# Design review: a minibinder against an Fe-S oxidoreductase

Target, an Fe-S oxidoreductase or one domain of it: MGLFVTCLANMMRPSVAFAAAKLLTAAGCRVEVPERQVCCGQPALNSGARGEARSIAKQVIEAFEDHQHVVGPSGSCMATLRHAYPTLFADDPVWGPRAQRLAARSWELTSFLTEVVGMTDVPAHLAATVTYHDSCSGLRELGVKRQPRELLRSVEGLRLAEIKDAEVCCGFGGAFCIKYPEISGKMADDKIGCIEASGAEVLLGGDLGCLLHLAGRLKRRGSPVRVYHVAEVLAGMADAPGIGDPGAA

Starting minibinder, 93 residues: SPSLEEIKKLAKEFARVKSLYSFDDKDDQELLGQALLDRLGVDNKGIIKFDYREEPNEITYIYEYKDGTKSIIIIRGNILYLLVNGKWYEIEL

Modelled complex:
């Protein structure tokens, strides 16, 4: 199977990719990471730069064409591959079918582990109260909600405290954040309020962009809340510094 | 330490992520620049000050450290200038 690392994880937090690879290997998968892979192109697509988005999408399609499954630790990126790519090439007789074949083989990490592999338990420990941020794309486009929580329940010592308003977007990414920075900041502040009210010591999620944005605001407020990608906790890698902390490579 | 080839690859990837994603918040920009420095082997625990400047043709990240040293990232046109560990690099993007 092919691991879709994502450009954001590769640049900003490579441990997310290593955690995903560790989990997939423990699940019995032969993990391959194509060197030619790029971003999913969601930012270009969301800003209306369709020519750039099509060019990026073709590179992704070519890089992963020979893999039975394509798995990535990002709800938003995998939603882009699964839903946006077929739409982007709907009128293209060459790339349309190729985009549809990629889409049919593309999975968000926790959905793949639970639904395709049938994984129920991870040998991980984290003695902390944890809350989970549901990304808009992961939740609404892919139906990712149960899958990460099911795996997290198997983590020894972990207590899951739910965020009250799962519909609140983090305000990161796409044309919305570019055009309306005041609204984007308000959305992030509202989400921070929900996190603090949950009593969580650790914030988790499956979308690094949202996690980076929230982590930056938490640190500026002086919050002790640590931030990790869900894969890092499931892989037993939460002993490293959190997202946004110094030395977070 | 990363090789010159690795430094060039990381600088190009940083510039691509910067161009594709909106990092309007100074805190987001600080984290982006820190990520590049982390990948280059710079210890970011010593950072005491961060300055970010975005001008029409030039973007600048400046990190100051407790020991008095600096790390600097400048994007000007299609060239990235990088100061790390006392050495300047010029990378064509």
């Amino acid at each position: 199977m092919g691991l879709f690392v994502t450009c954001l994880a590769n640049m900003m937090r490579p441990s997310v990719a290593f955690a995903a690879a560790k989990l997939l290997t423990a699940a019995g998968c032969r993990v391959e990471v194509p060197e030619r892979q790029v971003c999913c192109g969601q930012p270009a697509l969301n800003s209306g730069a369709r020519g750039e988005a099509r060019s990026i999408a073709k590179q992704v399609i070519e890089a992963f064409e020979d893999h039975q499954h394509v798995v990535g630790p990002s709800g938003s990126c995998m939603a882009t591959l699964r839903h946006a790519y077929p739409t982007l090439f709907a009128d293209d007789p060459v790339w349309g079918p190729r985009a549809q074949r990629l889409a049919a083989r593309s999975w968000e990490l926790t959905s793949f582990l639970t639904e395709v592999v049938g994984m129920t338990d991870v040998p991980a420990h984290l003695a902390a109260t944890v809350t989970y941020h549901d990304s808009c794309s992961g939740l609404r486009e892919l139906g990712v909600k149960r899958q990460p929580r099911e795996l997290l329940r198997s983590v020894e010592g972990l207590r899951l405290a739910e965020i009250k308003d799962a519909e609140v977007c983090c305000g990161f990414g796409g044309a919305f954040c570019i055009k309306y920075p005041e609204i984007s900041g308000k959305m992030a502040d509202d989400k921070i309020g929900c996190i603090e009210a949950s009593g969580a010591e650790v914030l988790l999620g499956g979308d690094l962009g949202c996690l980076l944005h929230l982590a930056g605001r938490l640190k500026r407020r002086g919050s002790p809340v640590r931030v990790y990608h869900v894969a890092e906790v499931l892989a037993g890698m939460a002993d490293a510094p959190g997202i946004g902390d110094p030395g977070a490579a | 330490s990363p090789s010159l080839e690795e430094i060039k690859k990381l600088a190009k990837e940083f510039a691509r992520v910067k161009s594709l994603y909106s990092f309007d918040d100074k805190d987001d920009q600080e984290l982006l620049g820190q990520a590049l420095l982390d990948r280059l082997g710079v210890d970011n625990k010593g950072i005491i000050k961060f300055d970010y400047r975005e001008e029409p043709n030039e973007i600048t990240y400046i990190y100051e450290y407790k020991d008095g040293t600096k790390s600097i990232i400048i994007i000007r046109g299609n060239i990235l200038y990088l100061l790390v560990n006392g050495k300047w690099y010029e990378i064509e993007l």

The target site combines a largely nonpolar patch (Cys7, Leu8, Met11, Met12, Pro43 and Phe172), a helix bearing His213, Arg217 and Arg220, and the C-terminal tail. The binder meets it mainly with two helices and the loop between them. All structures and binding changes here are computed, not measured in the lab.

Each candidate mutates the reference, meaning the best binder so far, and is compared with it.

## The two helices and their connecting loop

The first candidate is Glu13Leu+Asp28Ser. In helix 1, Glu13 hydrogen-bonds to target Asn10 and lies against Asn10 and Met11; in helix 2, Asp28 hydrogen-bonds to target His213. Predicted binding improves, and the pair is carried forward. Leu13 contacts target Cys7, Asn10 and Met11, Ser28 has no steady partner, and binder Arg16 reaches target Ile56. Leucine plausibly suits these mostly nonpolar neighbours better than a carboxylate, though this comparison cannot separate the two mutations.

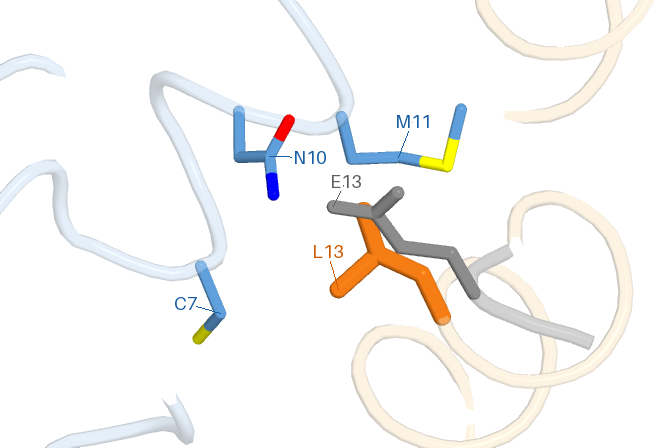
Glu13Leu beside target Cys7, Asn10 and Met11, with the old side chain gray, the new one orange and target residues blue. Dashes in these pictures mark polar contacts in a single prediction; the text follows the consensus of the predictions, so the two can differ.

Leu20Gln+Arg39Tyr also alters both helices. Leu20 rests on target Cys39 and Pro43, while Arg39 hydrogen-bonds to the backbone of target Asn10 and leans on Pro14. Predicted affinity is far lower, so the reference stands. The model cannot place this binder reliably, leaving no new contacts to interpret. A polar amide at a packing position, the loss of arginine's hydrogen bond, or both could be responsible.

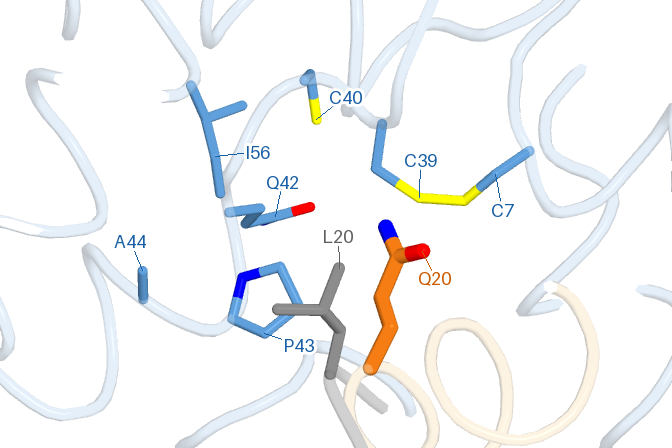
Leu20Gln with nearby target residues, including Cys39, Pro43 and Ile56.

Asp24Met changes a residue in the connecting loop that has no steady target contact. In the modelled complex, this candidate binds more favorably and becomes the reference. Met24 has no steady partner either, but binder Phe23 gains target Cys177 and Ile178, and binder Arg16 shifts from target Ile56 to Val38. The benefit may be indirect, with removal of the charge letting the loop settle against the target.

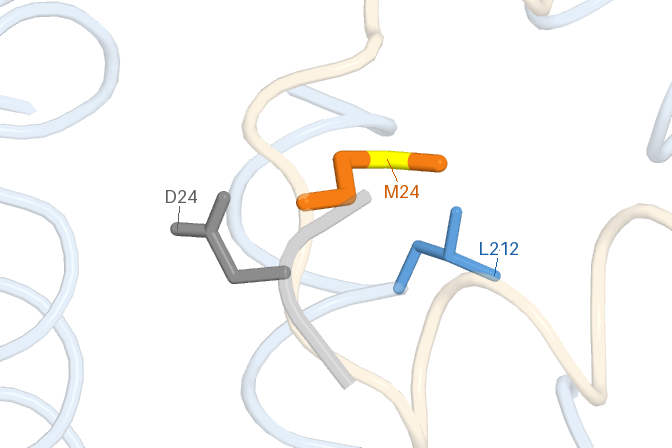
Asp24Met shown with target Leu212.

Phe14Gln+Asp38Leu replaces a helix 1 ring that lies on target Met11 and a helix 2 carboxylate that grazes target Ala248. Binding is predicted to fall sharply, and neither mutation is kept. No dependable bound arrangement emerges. Losing the ring might disturb helix packing, and leucine cannot form side-chain hydrogen bonds to the target's tail, but the cost cannot be assigned to either mutation.

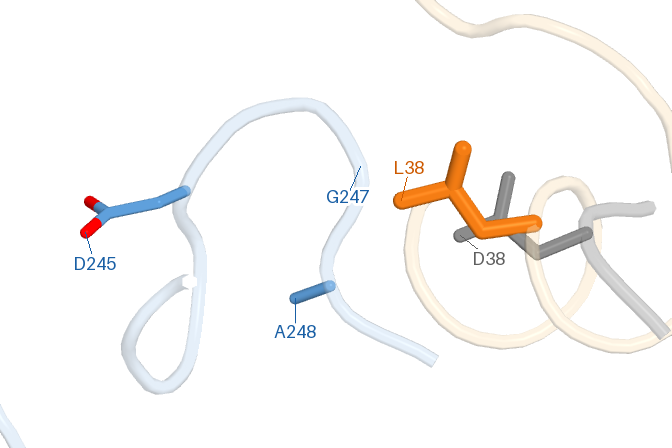
Asp38Leu beside target Asp245, Gly247 and Ala248.

## Opposite the target's basic helix

Asp27Ser removes a helix 2 carboxylate that forms a salt bridge with target Arg220 and sits against Gly216. Predicted affinity is similar to that of the reference, which keeps Asp27. Serine retains the Gly216 contact and hydrogen-bonds to Arg220, while binder Phe23 gains target Gly173 and Gly174, and binder Lys45 gains target Pro246. A small polar side chain appears sufficient here.

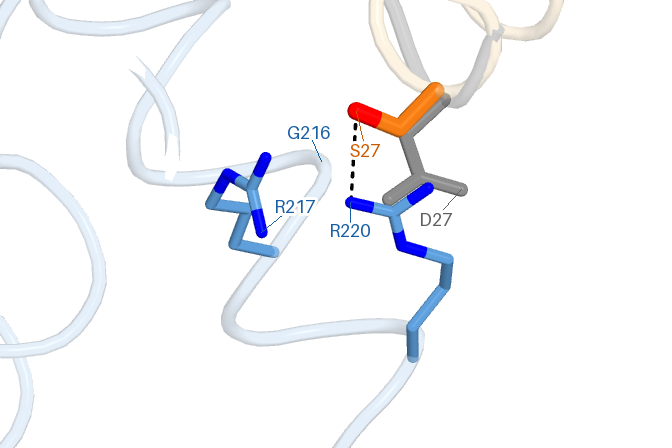
Asp27Ser facing target Gly216, Arg217 and Arg220.

Asp25Tyr replaces the loop residue that forms a salt bridge with target Arg217. The modelled candidate binds less favorably than the reference and is set aside. Tyrosine hydrogen-bonds to the backbone of target Pro181 and Gly185 and lies against both, as well as His213. These new contacts apparently do not repay the lost charge pair.

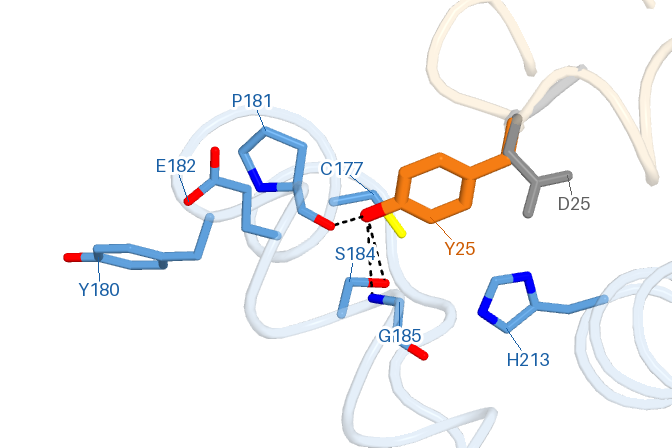
Asp25Tyr among target residues including Pro181, Gly185 and His213.

Ser28Asp restores the starting residue where serine only brushes target Leu212 and His213. Predicted binding improves, making this the reference. Asp28 recovers its hydrogen bond to His213, the likely source of the gain. Binder Phe23 also trades target Cys177 for Gly173, and binder Arg16 leaves target Val38. The result suggests that the first candidate benefited from Leu13 despite Ser28, although Met24 has arrived in between.

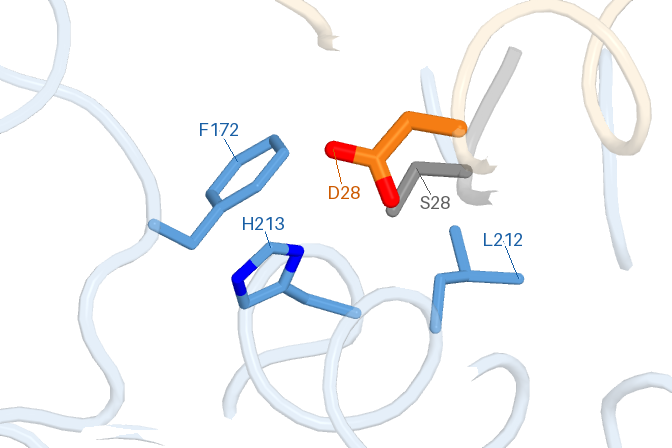
Ser28Asp with target Phe172, Leu212 and His213.

## The target's tail and nonpolar patch

Asn44Thr lies in the loop after helix 2, where asparagine has no lasting contact with the target. Predicted affinity is far higher, and the mutation joins the reference. Thr44 hydrogen-bonds to the backbone of target Gly247. Binder Gln34 gains hydrogen bonds to target Lys219 and the Asp245 backbone, while binder Phe14 leaves target Met11. The short, branched threonine may help hold the tail where helix 2 can also engage it.

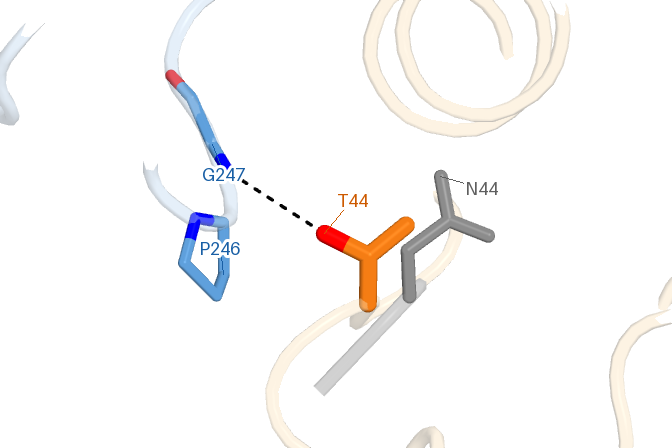
Asn44Thr beside target Pro246 and Gly247.

Tyr21Ile changes a connecting-loop residue nestled among target Cys7, Leu8, Pro43 and Phe172. In the model, this candidate binds far less favorably, so Tyr21 stays. Isoleucine reaches only Leu8 and Pro43, and hydrogen bonds from binder Gln34 to target Lys219 and from binder Asp38 to target Ala249 disappear. Hydrophobicity alone seems insufficient: spanning this patch probably takes the length and flat face of a ring.

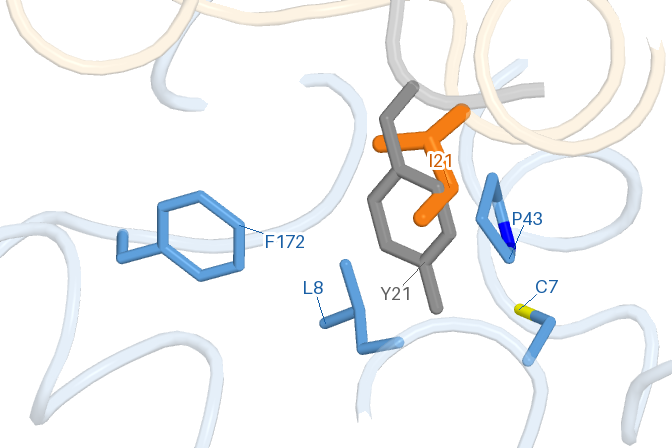
Tyr21Ile among target Cys7, Leu8, Pro43 and Phe172.

Asp38Asn neutralizes a residue that, in the current reference, hydrogen-bonds to the backbone of target Gly247, Ala248 and Ala249. Predicted binding is reduced, and Asp38 is retained. Asparagine holds only Ala248, and binder Tyr21, Gln34 and Arg39 each lose some contact with the target. A carboxylate can accept hydrogen bonds from successive backbone NH groups through both oxygens, which likely suits the tail better than an amide does.

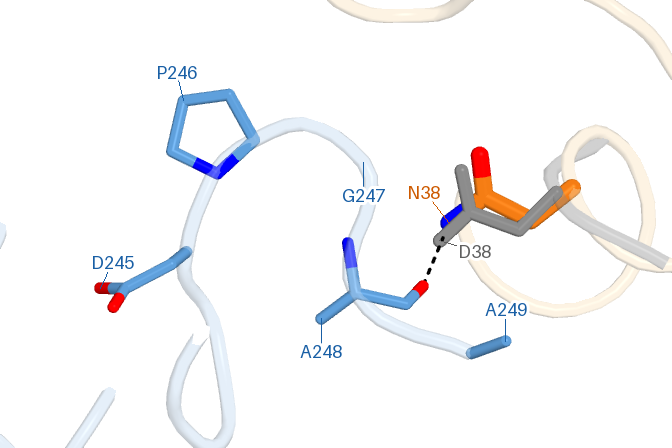
Asp38Asn along the target's tail, from Asp245 to Ala249.

## Around the edge of the nonpolar patch

Arg16Val shortens a helix 1 side chain in only light contact with target Gln37, Cys39, Ile56 and Gln59. Computed affinity is lower, and the reference is unchanged. Valine just skims target Val38, while binder Tyr21 loses target Cys7 and binder Gln34 loses target Lys219. The local contacts do not explain the drop well; valine's weaker preference for helices may contribute.

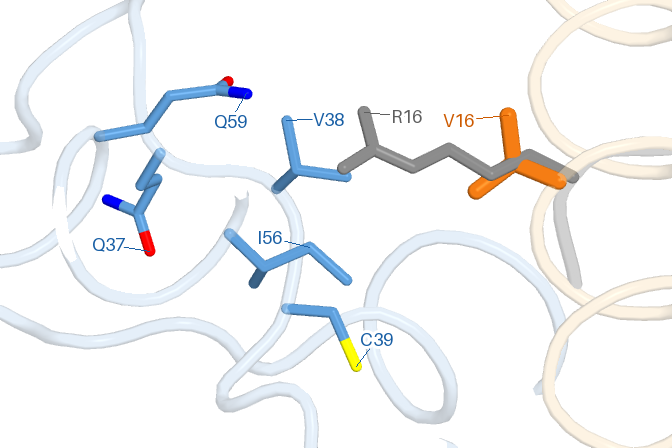
Arg16Val with target Gln37, Val38, Cys39, Ile56 and Gln59.

Met24Phe exchanges one nonpolar loop residue for another, at a position that now rests on target Phe172. The modelled candidate binds about as favorably as the reference, which keeps methionine. Phe24 also contacts Phe172, though binder Asp28 no longer does. Together with Asp24Met, this suggests that nonpolar character matters more here than exact shape.

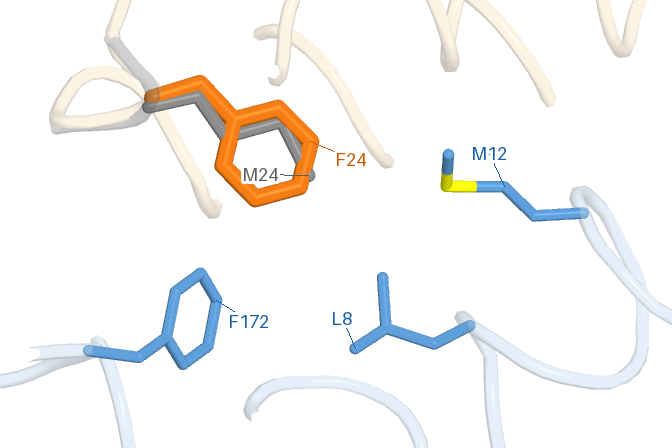
Met24Phe near target Leu8, Met12 and Phe172.

## Along helix 2

Arg39Leu replaces a residue that now hydrogen-bonds to the backbone of target Asn10 and Met11 and lies against Pro14 and Ala249. Predicted binding is greatly reduced, and the mutation is dropped. Leucine keeps the Pro14 and Ala249 contacts and touches Met11, as do binder Phe14 and Ala35, but binder Tyr21, Asp28 and Asp38 each lose some contact. The added packing apparently cannot replace the hydrogen bonds that arginine donates to backbone carbonyls.

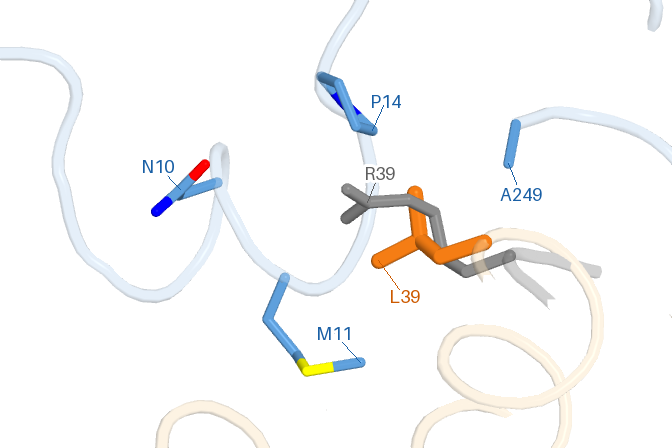
Arg39Leu beside target Asn10, Met11, Pro14 and Ala249.

Asp28Val+Asp38Asn removes two carboxylates. Asp28 hydrogen-bonds to target His213 and touches Phe172, while Asp38 bonds along the target's tail. Predicted affinity is far lower, and both aspartates stay. Val28 contacts target Leu212, which binder Leu31 loses, and Asn38 rests on target Ala249 without hydrogen bonds. Since Asp38Asn alone costs less, Val28 probably adds to the loss, consistent with the His213 bond mattering.

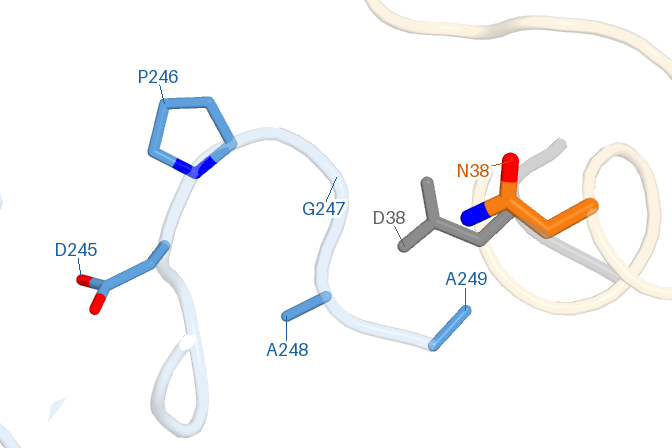
The Asp38Asn mutation of this pair, with target Asp245 through Ala249.

Leu31Val trims a side chain that sits against target Leu212 and Gly244. In the modelled complex it binds less favorably, so Leu31 remains. Valine keeps both partners, and binder Met24 and Asp27 gain contacts, but binder Leu32 loses target Met12 and binder Asp38 loses its bond to target Ala249. The shorter, beta-branched residue may change how helix 2 is seated.

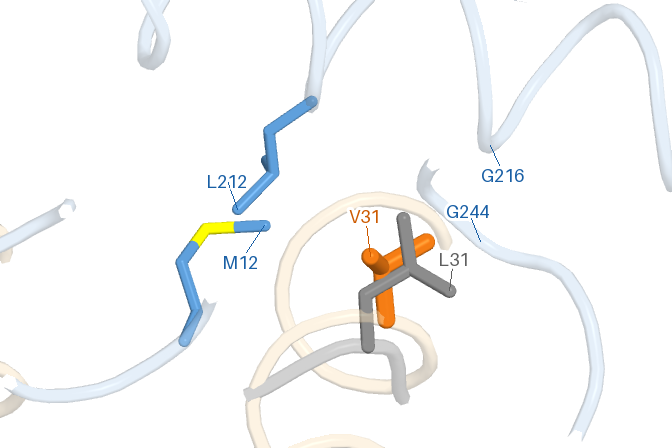
Leu31Val with target Met12, Leu212, Gly216 and Gly244.

## The interface as a whole

The best design of the series is Glu13Leu+Asp24Met+Asn44Thr, predicted to bind far better than the start and with a confidently modelled interface.

Its sequence: SPSLEEIKKLAKLFARVKSLYSFMDKDDQELLGQALLDRLGVDTKGIIKFDYREEPNEITYIYEYKDGTKSIIIIRGNILYLLVNGKWYEIEL

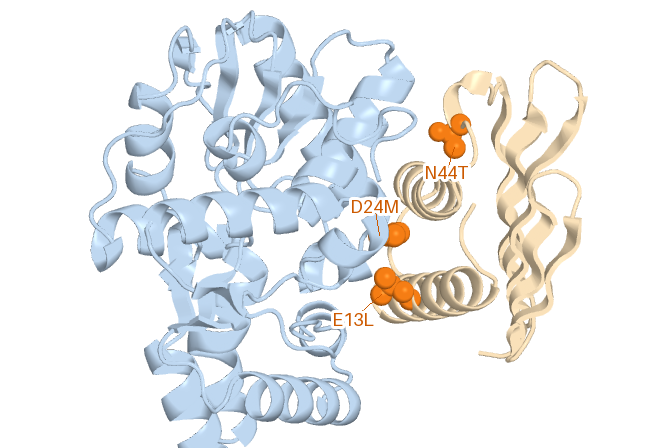
The whole final complex, with the target pale blue, the binder pale orange and side chains that differ from the start as orange spheres.

At the target's nonpolar patch, the predictions favor tyrosine at binder position 21, a nonpolar residue such as methionine or phenylalanine at 24, and probably leucine at 13. Binder Val17, Leu20, Phe23, Leu32, Ala35 and Leu36 complete this packing, though none is tested alone. Against target Leu212, position 31 does better with leucine than valine.

Around that core, the predictions favor specific polar partners. Binder Asp38 and Thr44 bond to the backbone of the target's tail, and binder Arg39 to the backbone of target Asn10 and Met11. Binder Asp25 pairs with target Arg217, and binder Asp28 with target His213, while position 27 accepts aspartate or serine.

The predictions argue against shrinking the ring at 21 to isoleucine, neutralizing Asp38, placing valine at 16 or 31, or trading the polar bonds at 25, 28 and 39 for more packing. They also strongly disfavor Leu20Gln+Arg39Tyr and Phe14Gln+Asp38Leu, which warrants caution with polar residues at 14 and 20.